An arginine sits partway along a β-strand of this target, a bacterial ArsR family transcriptional regulator, and the starting nanobody gathers two tyrosines and a leucine around it. Computation, rather than measurement, supplies every structure here and every verdict on whether binding rises, falls or holds steady.

Target: MNDICSTNCKTAQLIAANRKKISRYKNFSKAVVFYKLLGNQTRQKILLILIKSELCVCDIAESINLSVPATSQQLKMLKQAGILVQRNTGKMVYYSFANLEVEGVITSLLSNIIEKI

Starting nanobody: QVQLQESGGGLVMTGGSLRLSCAVSGRTDSLQLVAWFRQAPGKEREFVSGMNLNLGRTYSADSVKDRFTISRDKTKNTVYLQMNSLKPEDTAVYYCAAVRVNQSYDLDDPNDYNYWGQGTQVTVSS

This is the structural model for those sequences.
């Protein structure tokens, strides 16, 4: 039972190009934080109900069956990561996606990619 | 850069109507909200009505809720304020303002708005 990479499978030009791609990318840590935030069922529920929507903290809490304080804590994490923004008006706080690009990524993940794997 | 240009102000009698326009130019995809504020003589600038550009959701101050309607023409990048049943207390300079994407904001706080037009005068006489 041998699993050995032969000398015929590599090219120096490709390896150098790939190493340059890696060295040019400056957001690995930020991307890891982003992916870890998505790896939580509560935050996935929050993001799902906010697609093409804007909701107050109380309505989010009721929709996901969580207390208002616990919901607010999750929303703060998503806001601090740049995924959501809040709109304040009088006593009410509303949350929505920060921009169409991040909303589109979440929509595609939840609606398309997960179903295929 | 974003530029906002108001038009449509003028003199109207009590009970009358006006439609204000806010032409939005430049990086319009960088905006999440366009809103109208007004400033009466001797008063602070106050929120009138606004529209979330991505959701189409609208917001209005209680004092104008049943009389003013905000709408948008996407093809012209123009936001409108239809003002009906006008009262002398609606007399003010009306300003168009906008909030950038990625920014949390207080709807009623002029300091949270990144872009402003020059204003258009609305005068309601009895």
């Amino acid at each position: 039972m041998n699993d050995i990479c032969s000398t015929n499978c590599k090219t120096a030009q490709l390896i150098a190009a790939n190493r340059k791609k890696i060295s040019r990318y400056k957001n690995f840590s930020k991307a890891v934080v982003f992916y870890k935030l998505l790896g939580n069922q509560t935050r996935q529920k929050i993001l799902l109900i906010l697609i093409k929507s804007e909701l107050c903290v109380c309505d989010i809490a009721e929709s996901i069956n969580l207390s208002v304080p616990a919901t607010s804590q999750q929303l703060k994490m998503l806001k601090q990561a740049g995924i959501l923004v809040q709109r304040n008006t009088g006593k009410m706080v509303y949350y929505s996606f920060a921009n169409l690009e991040v909303e589109g990524v979440i929509t595609s993940l939840l609606s398309n990619i997960i179903e295929k794997i | 850069q974003v530029q906002l240009q108001e038009s449509g102000g003028g003199l109207v009698m009590t009970g009358g109507s006006l439609r204000l326009s806010c032409a939005v130019s430049g990086r319009t995809d960088s905006l999440q909200l366009v809103a109208w504020f007004r400033q009466a003589p001797g008063k602070e600038r106050e929120f009138v009505s606004g529209m979330n550009l991505n959701l189409g959701r609208t917001y209005s101050a209680d004092s104008v809720k049943d009389r003013f309607t905000i709408s948008r023409d996407k093809t012209k990048n123009t936001v409108y304020l239809q003002m009906n049943s006008l009262k002398p207390e609606d007399t003010a300079v009306y300003y168009c303002a906008a909030v950038r994407v990625n920014q949390s904001y207080d709807l009623d706080d002029p300091n949270d708005y990144n872009y402003w037009g020059q204003g258009t005068q609305v005068t309601v006489s009895s």

Numbering is sequential along each chain, with no antibody scheme applied. The arginine is target Arg87, and the binder's CDR3 pairs backbone to backbone with its neighbours, Gln86 and Asn88. CDR2 covers the target loop from Lys52 to Glu54 and also reaches Leu100. Each mutant is built on the current lead and compared with it, beginning with the starting nanobody.

## Q32N

Binder Gln32, in CDR1, only grazes target Val85. Shortening it to asparagine is predicted to stabilize the complex, and this mutant becomes the current lead. Asn32 keeps the amide group and the same faint contact, so the contacts offer no explanation for the gain.

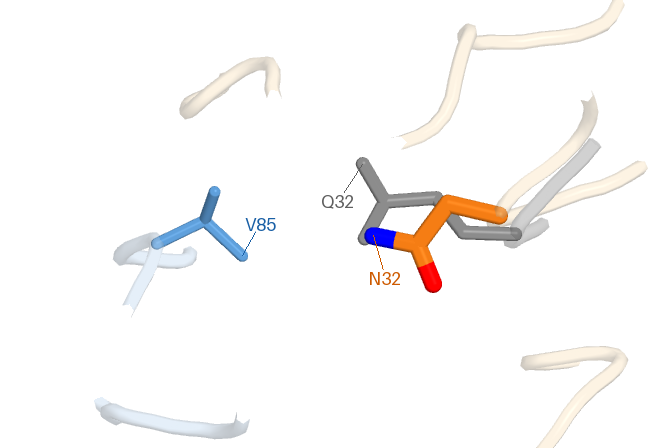
Q32N beside Val85, with the old side chain in gray, the new one in orange and the target in blue. Here and below, any dashes link polar atoms that lie close in one sampled model; the discussion ignores those that don't recur across predictions.

## R57N/D106N

Binder Arg57, in CDR2, forms a salt bridge with target Glu54 and hydrogen-bonds to its backbone, but also lies close to the positive Arg87. Binder Asp106, in CDR3, hydrogen-bonds to target Asn88 and rests against it.

Computed binding goes up, and both substitutions are carried forward. Asn57 still hydrogen-bonds to Glu54, while Asn106 keeps the aspartate's contacts. Relieving the repulsion with Arg87 may be worth more than the lost salt bridge, though the two substitutions cannot be credited separately.

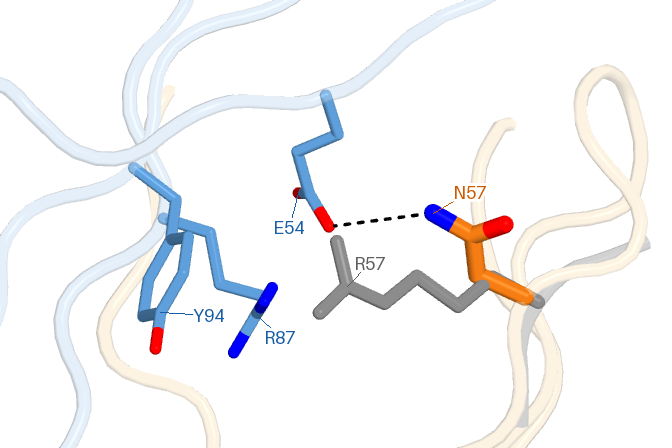
R57N with target Glu54, Arg87 and Tyr94.

## L55M

Binder Leu55 lies against the target loop of Lys52, Ser53 and Glu54. With methionine here, the mutant ranks worse. Met55 reaches the same residues, so the difference may be one of shape: a flexible, unbranched chain probably fits less snugly than leucine.

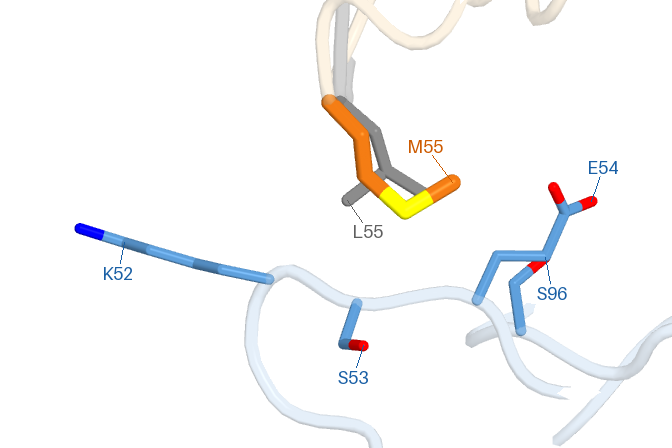
L55M with target Lys52, Ser53, Glu54 and Ser96.

## N54D/D108Y

Binder Asn54 rests on target Leu100, and binder Asp108 brushes Thr89 and Gly90. The modelled interaction gets much weaker. The nanobody adopts another pose, with Tyr108 against target Lys52 and Asp54 making no lasting contact. A charge beside the hydrophobic Leu100 could be unfavorable, but the bulky new tyrosine could equally be responsible.

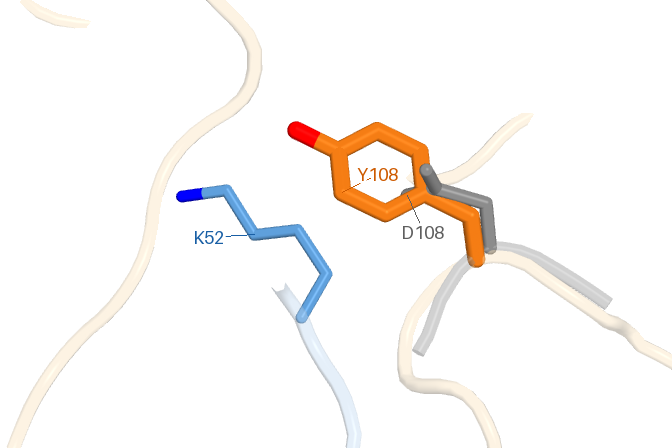
D108Y near target Lys52, with the old binder overlaid on the mutant's pose.

## L55Q

This substitution puts a polar amide where binder Leu55 covers the Lys52 to Glu54 loop. The mutant comes out far behind in the prediction. Gln55 only skims that loop and target Ser96. Although the target residues are polar, their backbone and aliphatic atoms apparently make a surface better suited to a hydrophobic partner.

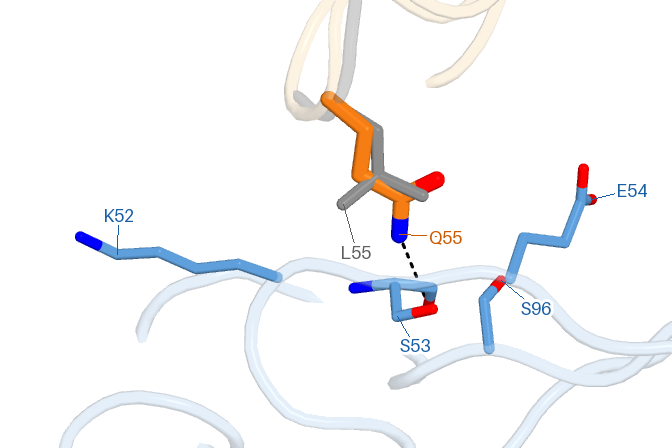
L55Q with target Lys52, Ser53, Glu54 and Ser96.

## N54L/Y59D

Binder Asn54 contacts target Leu100, while binder Tyr59 hydrogen-bonds to target Glu54 and leans on Arg87. The pair is predicted to destabilize the complex severely, and no reliable binding pose emerges. Aspartate would remove the ring from Arg87 and bring negative charge toward Glu54, a plausible cause, but the effect of Leu54 cannot be separated from it.

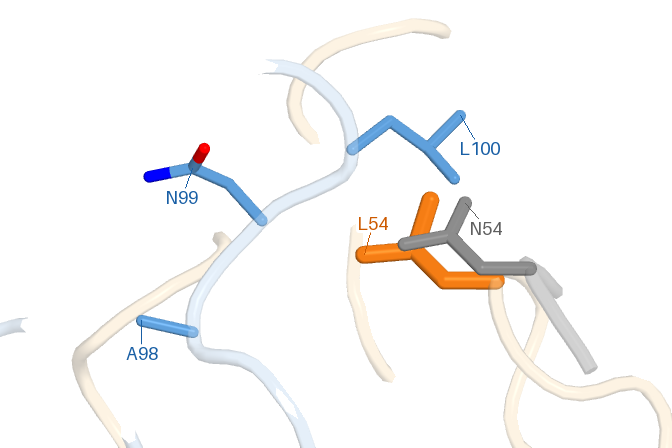
N54L near target Ala98, Asn99 and Leu100, overlaid on the current lead's pose.

## Y59R/V101S

Binder Tyr59 spans target Glu54 and Arg87, and binder Val101, in CDR3, sits against Asn99. Computed binding is about unchanged, so the current lead stays.

The pose, however, is different. Arg59 now lies against target Lys52 and Leu100 and forms a salt bridge with Glu103, while Ser101 makes a backbone hydrogen bond with Arg87. The tie therefore says little about whether these side chains suit the original arrangement.

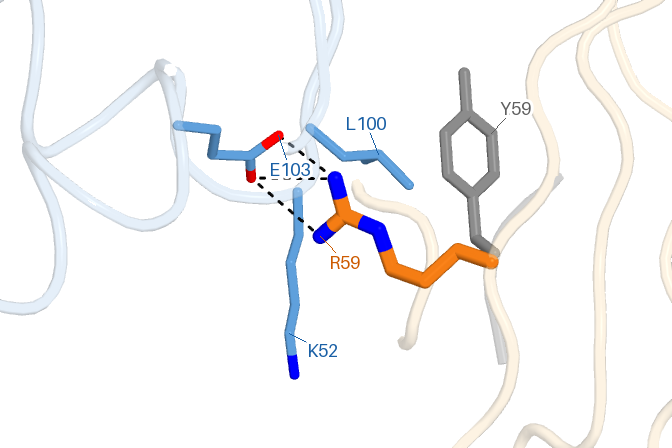
Y59R with target Lys52, Leu100 and Glu103, the old binder overlaid on the mutant's pose.

## S104L

Binder Ser104 sits against target Gln86 and hydrogen-bonds to its backbone. With leucine, the mutant ranks far worse, and the model cannot place it with confidence. Leucine has no hydroxyl for that bond, and its bulk may crowd the place where CDR3 meets the target strand.

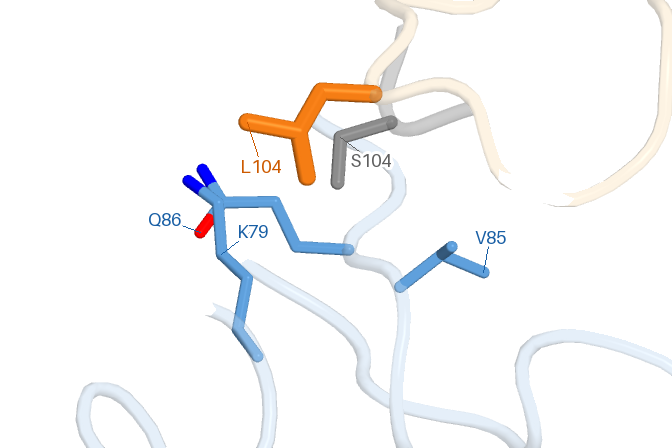
S104L near target Lys79, Val85 and Gln86, overlaid on the current lead's pose.

## N57Q

Binder Asn57 hydrogen-bonds to target Glu54, and glutamine offers the same amide on a longer arm. The modelled interaction gets weaker. Gln57 loses the bond and is left with only a glancing contact to Glu54, which suggests that the extra methylene puts the amide out of position.

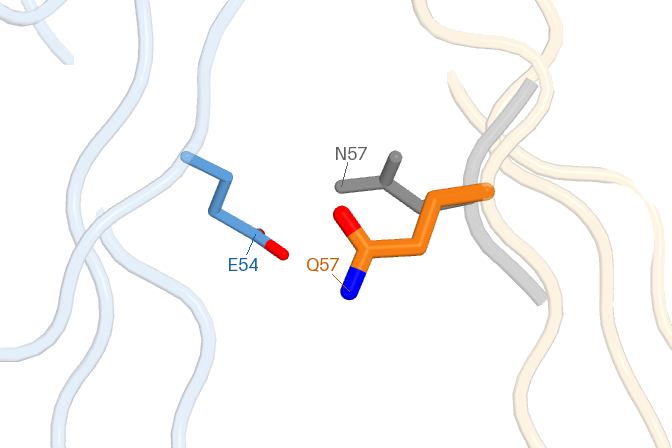
N57Q beside target Glu54.

## S104P

Proline replaces binder Ser104, the hydrogen-bond partner of the target Gln86 backbone. Computed binding drops sharply, with no dependable pose. Proline lacks both the hydroxyl and a backbone NH, and it constrains the chain just before the strand pairing. Together with the leucine result, this points to a need for a small hydrogen-bonding residue.

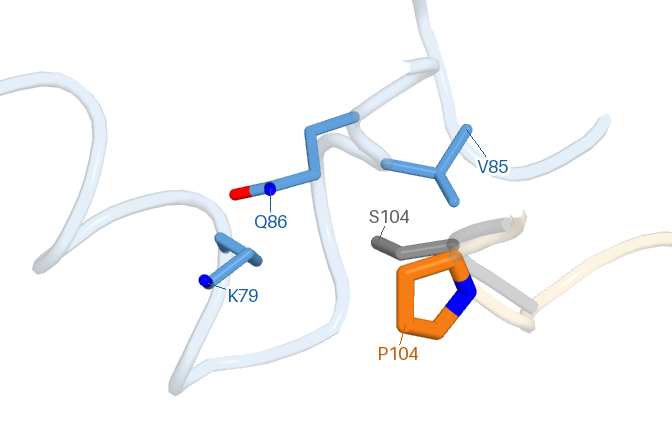
S104P with target Lys79, Val85 and Gln86.

## N32R/Y59Q

Binder Asn32 lightly touches target Val85, and binder Tyr59 engages Glu54 and Arg87. This mutant falls far behind in the prediction and has no convincing docked arrangement. Arginine may be too large for position 32, or glutamine may be a poor stand-in for the ring against Arg87. The result cannot distinguish the two.

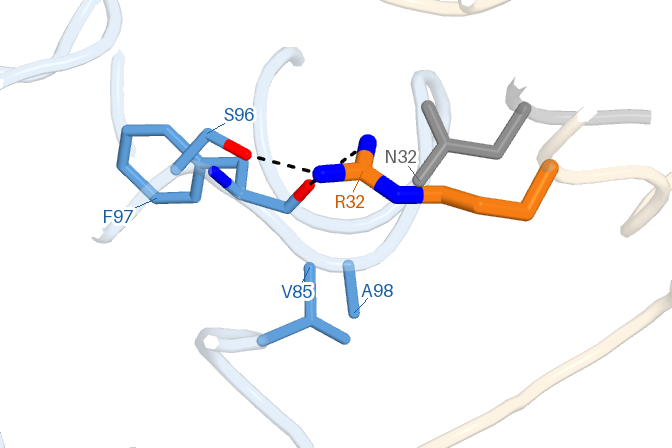
N32R with target Val85, Ser96, Phe97 and Ala98.

## Y105S

Binder Tyr105 pairs through its backbone with target Gln86 and Asn88, and lays its side chain against Arg87. Serine is predicted to destabilize the complex greatly.

The backbone pairing survives, and both Ser105 and binder Asn32 now hydrogen-bond to Arg87. However, the ring at 105 is gone, and binder Tyr59 shifts its packing from Arg87 to Thr89. An aromatic face suits arginine's flat, positive guanidinium group, and the new hydrogen bonds apparently cannot replace that packing.

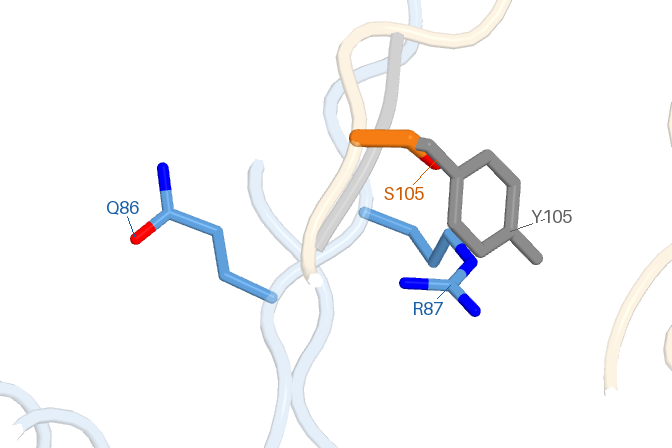
Y105S with target Gln86 and Arg87.

## L55T

Threonine is a shorter, β-branched alternative to binder Leu55, which covers target Lys52, Ser53 and Glu54. The mutant ranks much worse. Thr55 keeps Lys52 and Ser53 but no longer reaches Glu54. Since the hydrophobic methionine costs less than either polar replacement, this position seems to need both reach and nonpolar surface.

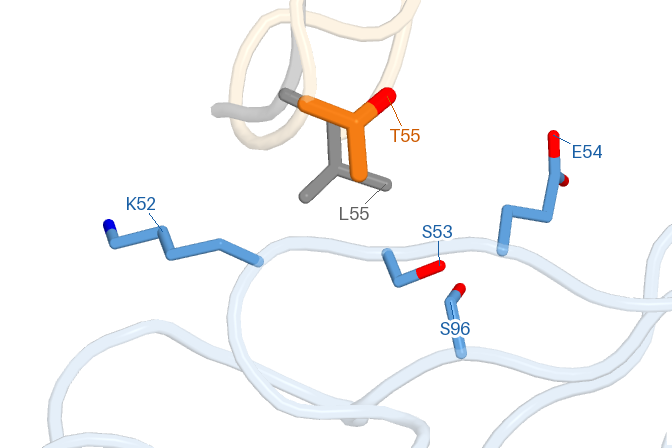
L55T with target Lys52, Ser53, Glu54 and Ser96.

## N106R

Binder Asn106 rests against target Asn88 and hydrogen-bonds to it. With arginine, the prediction comes out roughly level, and the substitution is not kept. The nanobody docks differently, leaving Arg106 in light contact with target Lys52 and Ser53. Such slight contacts do not explain why the ranking holds.

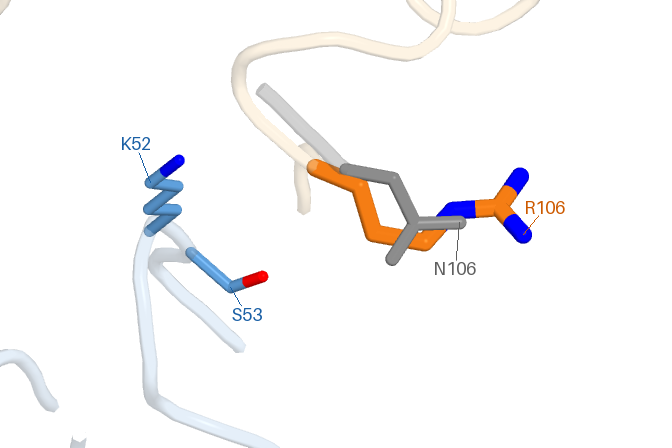
N106R near target Lys52 and Ser53, with the old binder overlaid on the mutant's pose.

## Y105E

Binder Tyr105 pairs with the target strand and packs against Arg87, to which glutamate would offer an opposite charge. The modelled interaction becomes far weaker, and the pose is left uncertain. As with serine, the likely problem is the missing ring, for which charge does not appear to compensate.

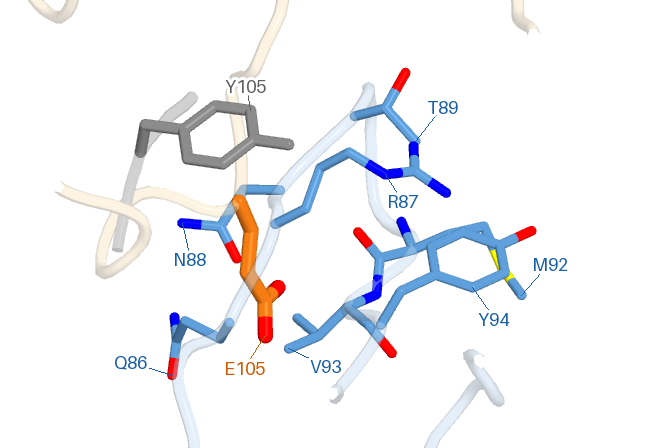
Y105E near target Gln86 to Thr89 and Met92 to Tyr94, overlaid on the current lead's pose.

## L107E

Binder Leu107 lies against target Arg87 and Thr89, and its backbone hydrogen-bonds to that of Asn88. The glutamate mutant comes out ahead in the prediction and becomes the current lead.

Glu107 forms a salt bridge with Arg87 while keeping the backbone bond and the Thr89 contact, although binder Asn106 stops packing against Asn88. The salt bridge probably accounts for the gain. Unlike at position 105, a glutamate here adds charge pairing while leaving both tyrosines against the arginine.

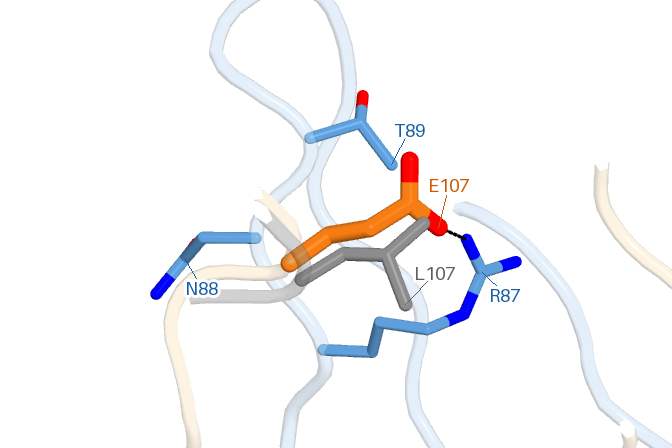
L107E with target Arg87, Asn88 and Thr89.

## N54D/Y105D

Aspartates replace binder Asn54, which touches target Leu100, and binder Tyr105, which pairs with the strand and covers Arg87. Computed binding goes down steeply, and no trustworthy pose is found. Losing the ring could be enough, given the other substitutions at 105, but Asp54 may also contribute.

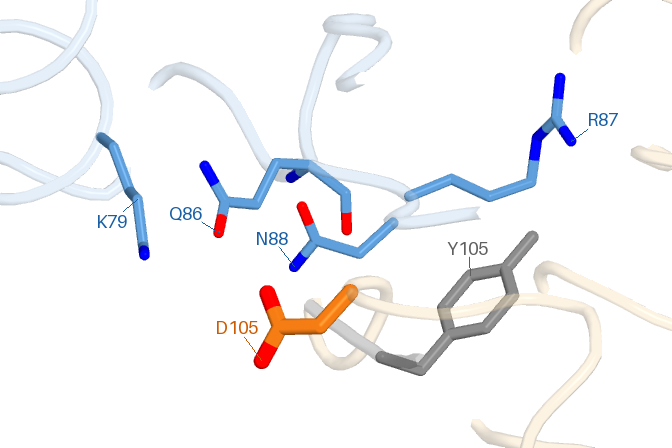
Y105D near target Lys79, Gln86, Arg87 and Asn88, overlaid on the current lead's pose.

## The overall best design

The best design is Q32N/R57N/D106N/L107E. It is predicted to bind far better than the starting nanobody, and its interface is modelled with confidence.

Final sequence: QVQLQESGGGLVMTGGSLRLSCAVSGRTDSLNLVAWFRQAPGKEREFVSGMNLNLGNTYSADSVKDRFTISRDKTKNTVYLQMNSLKPEDTAVYYCAAVRVNQSYNEDDPNDYNYWGQGTQVTVSS

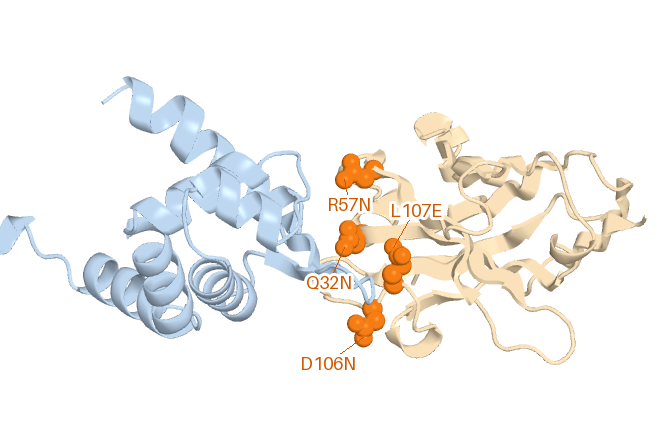
The final complex, with the target in pale blue, the binder in pale orange and the side chains that differ from the start as orange spheres.

## What this target wants from a binder

The predictions favor a CDR3 that pairs with the target strand at Gln86 and Asn88 and surrounds Arg87 with complementary side chains. That means an aromatic ring at binder 105, a glutamate at 107 and a small hydrogen-bonding serine at 104. Binder Asn102 also anchors the loop to target Ala98 and Asn99, though it is never varied.

In CDR2, the predictions favor leucine at 55 against the target's Lys52 to Glu54 loop. Binder Tyr59 links Glu54 with Arg87, and binder Asn54 rests on Leu100. Keeping both is reasonable, but they are only changed alongside other residues, so the evidence is weaker. Asparagine ranks above glutamine at 32 and 57, although neither position is a main contact in the final model.

The substitutions to avoid, by these predictions, are polar residues at 55, bulk or proline at 104, and small or acidic replacements for the ring at 105. A positive charge next to Arg87 is probably also best left out.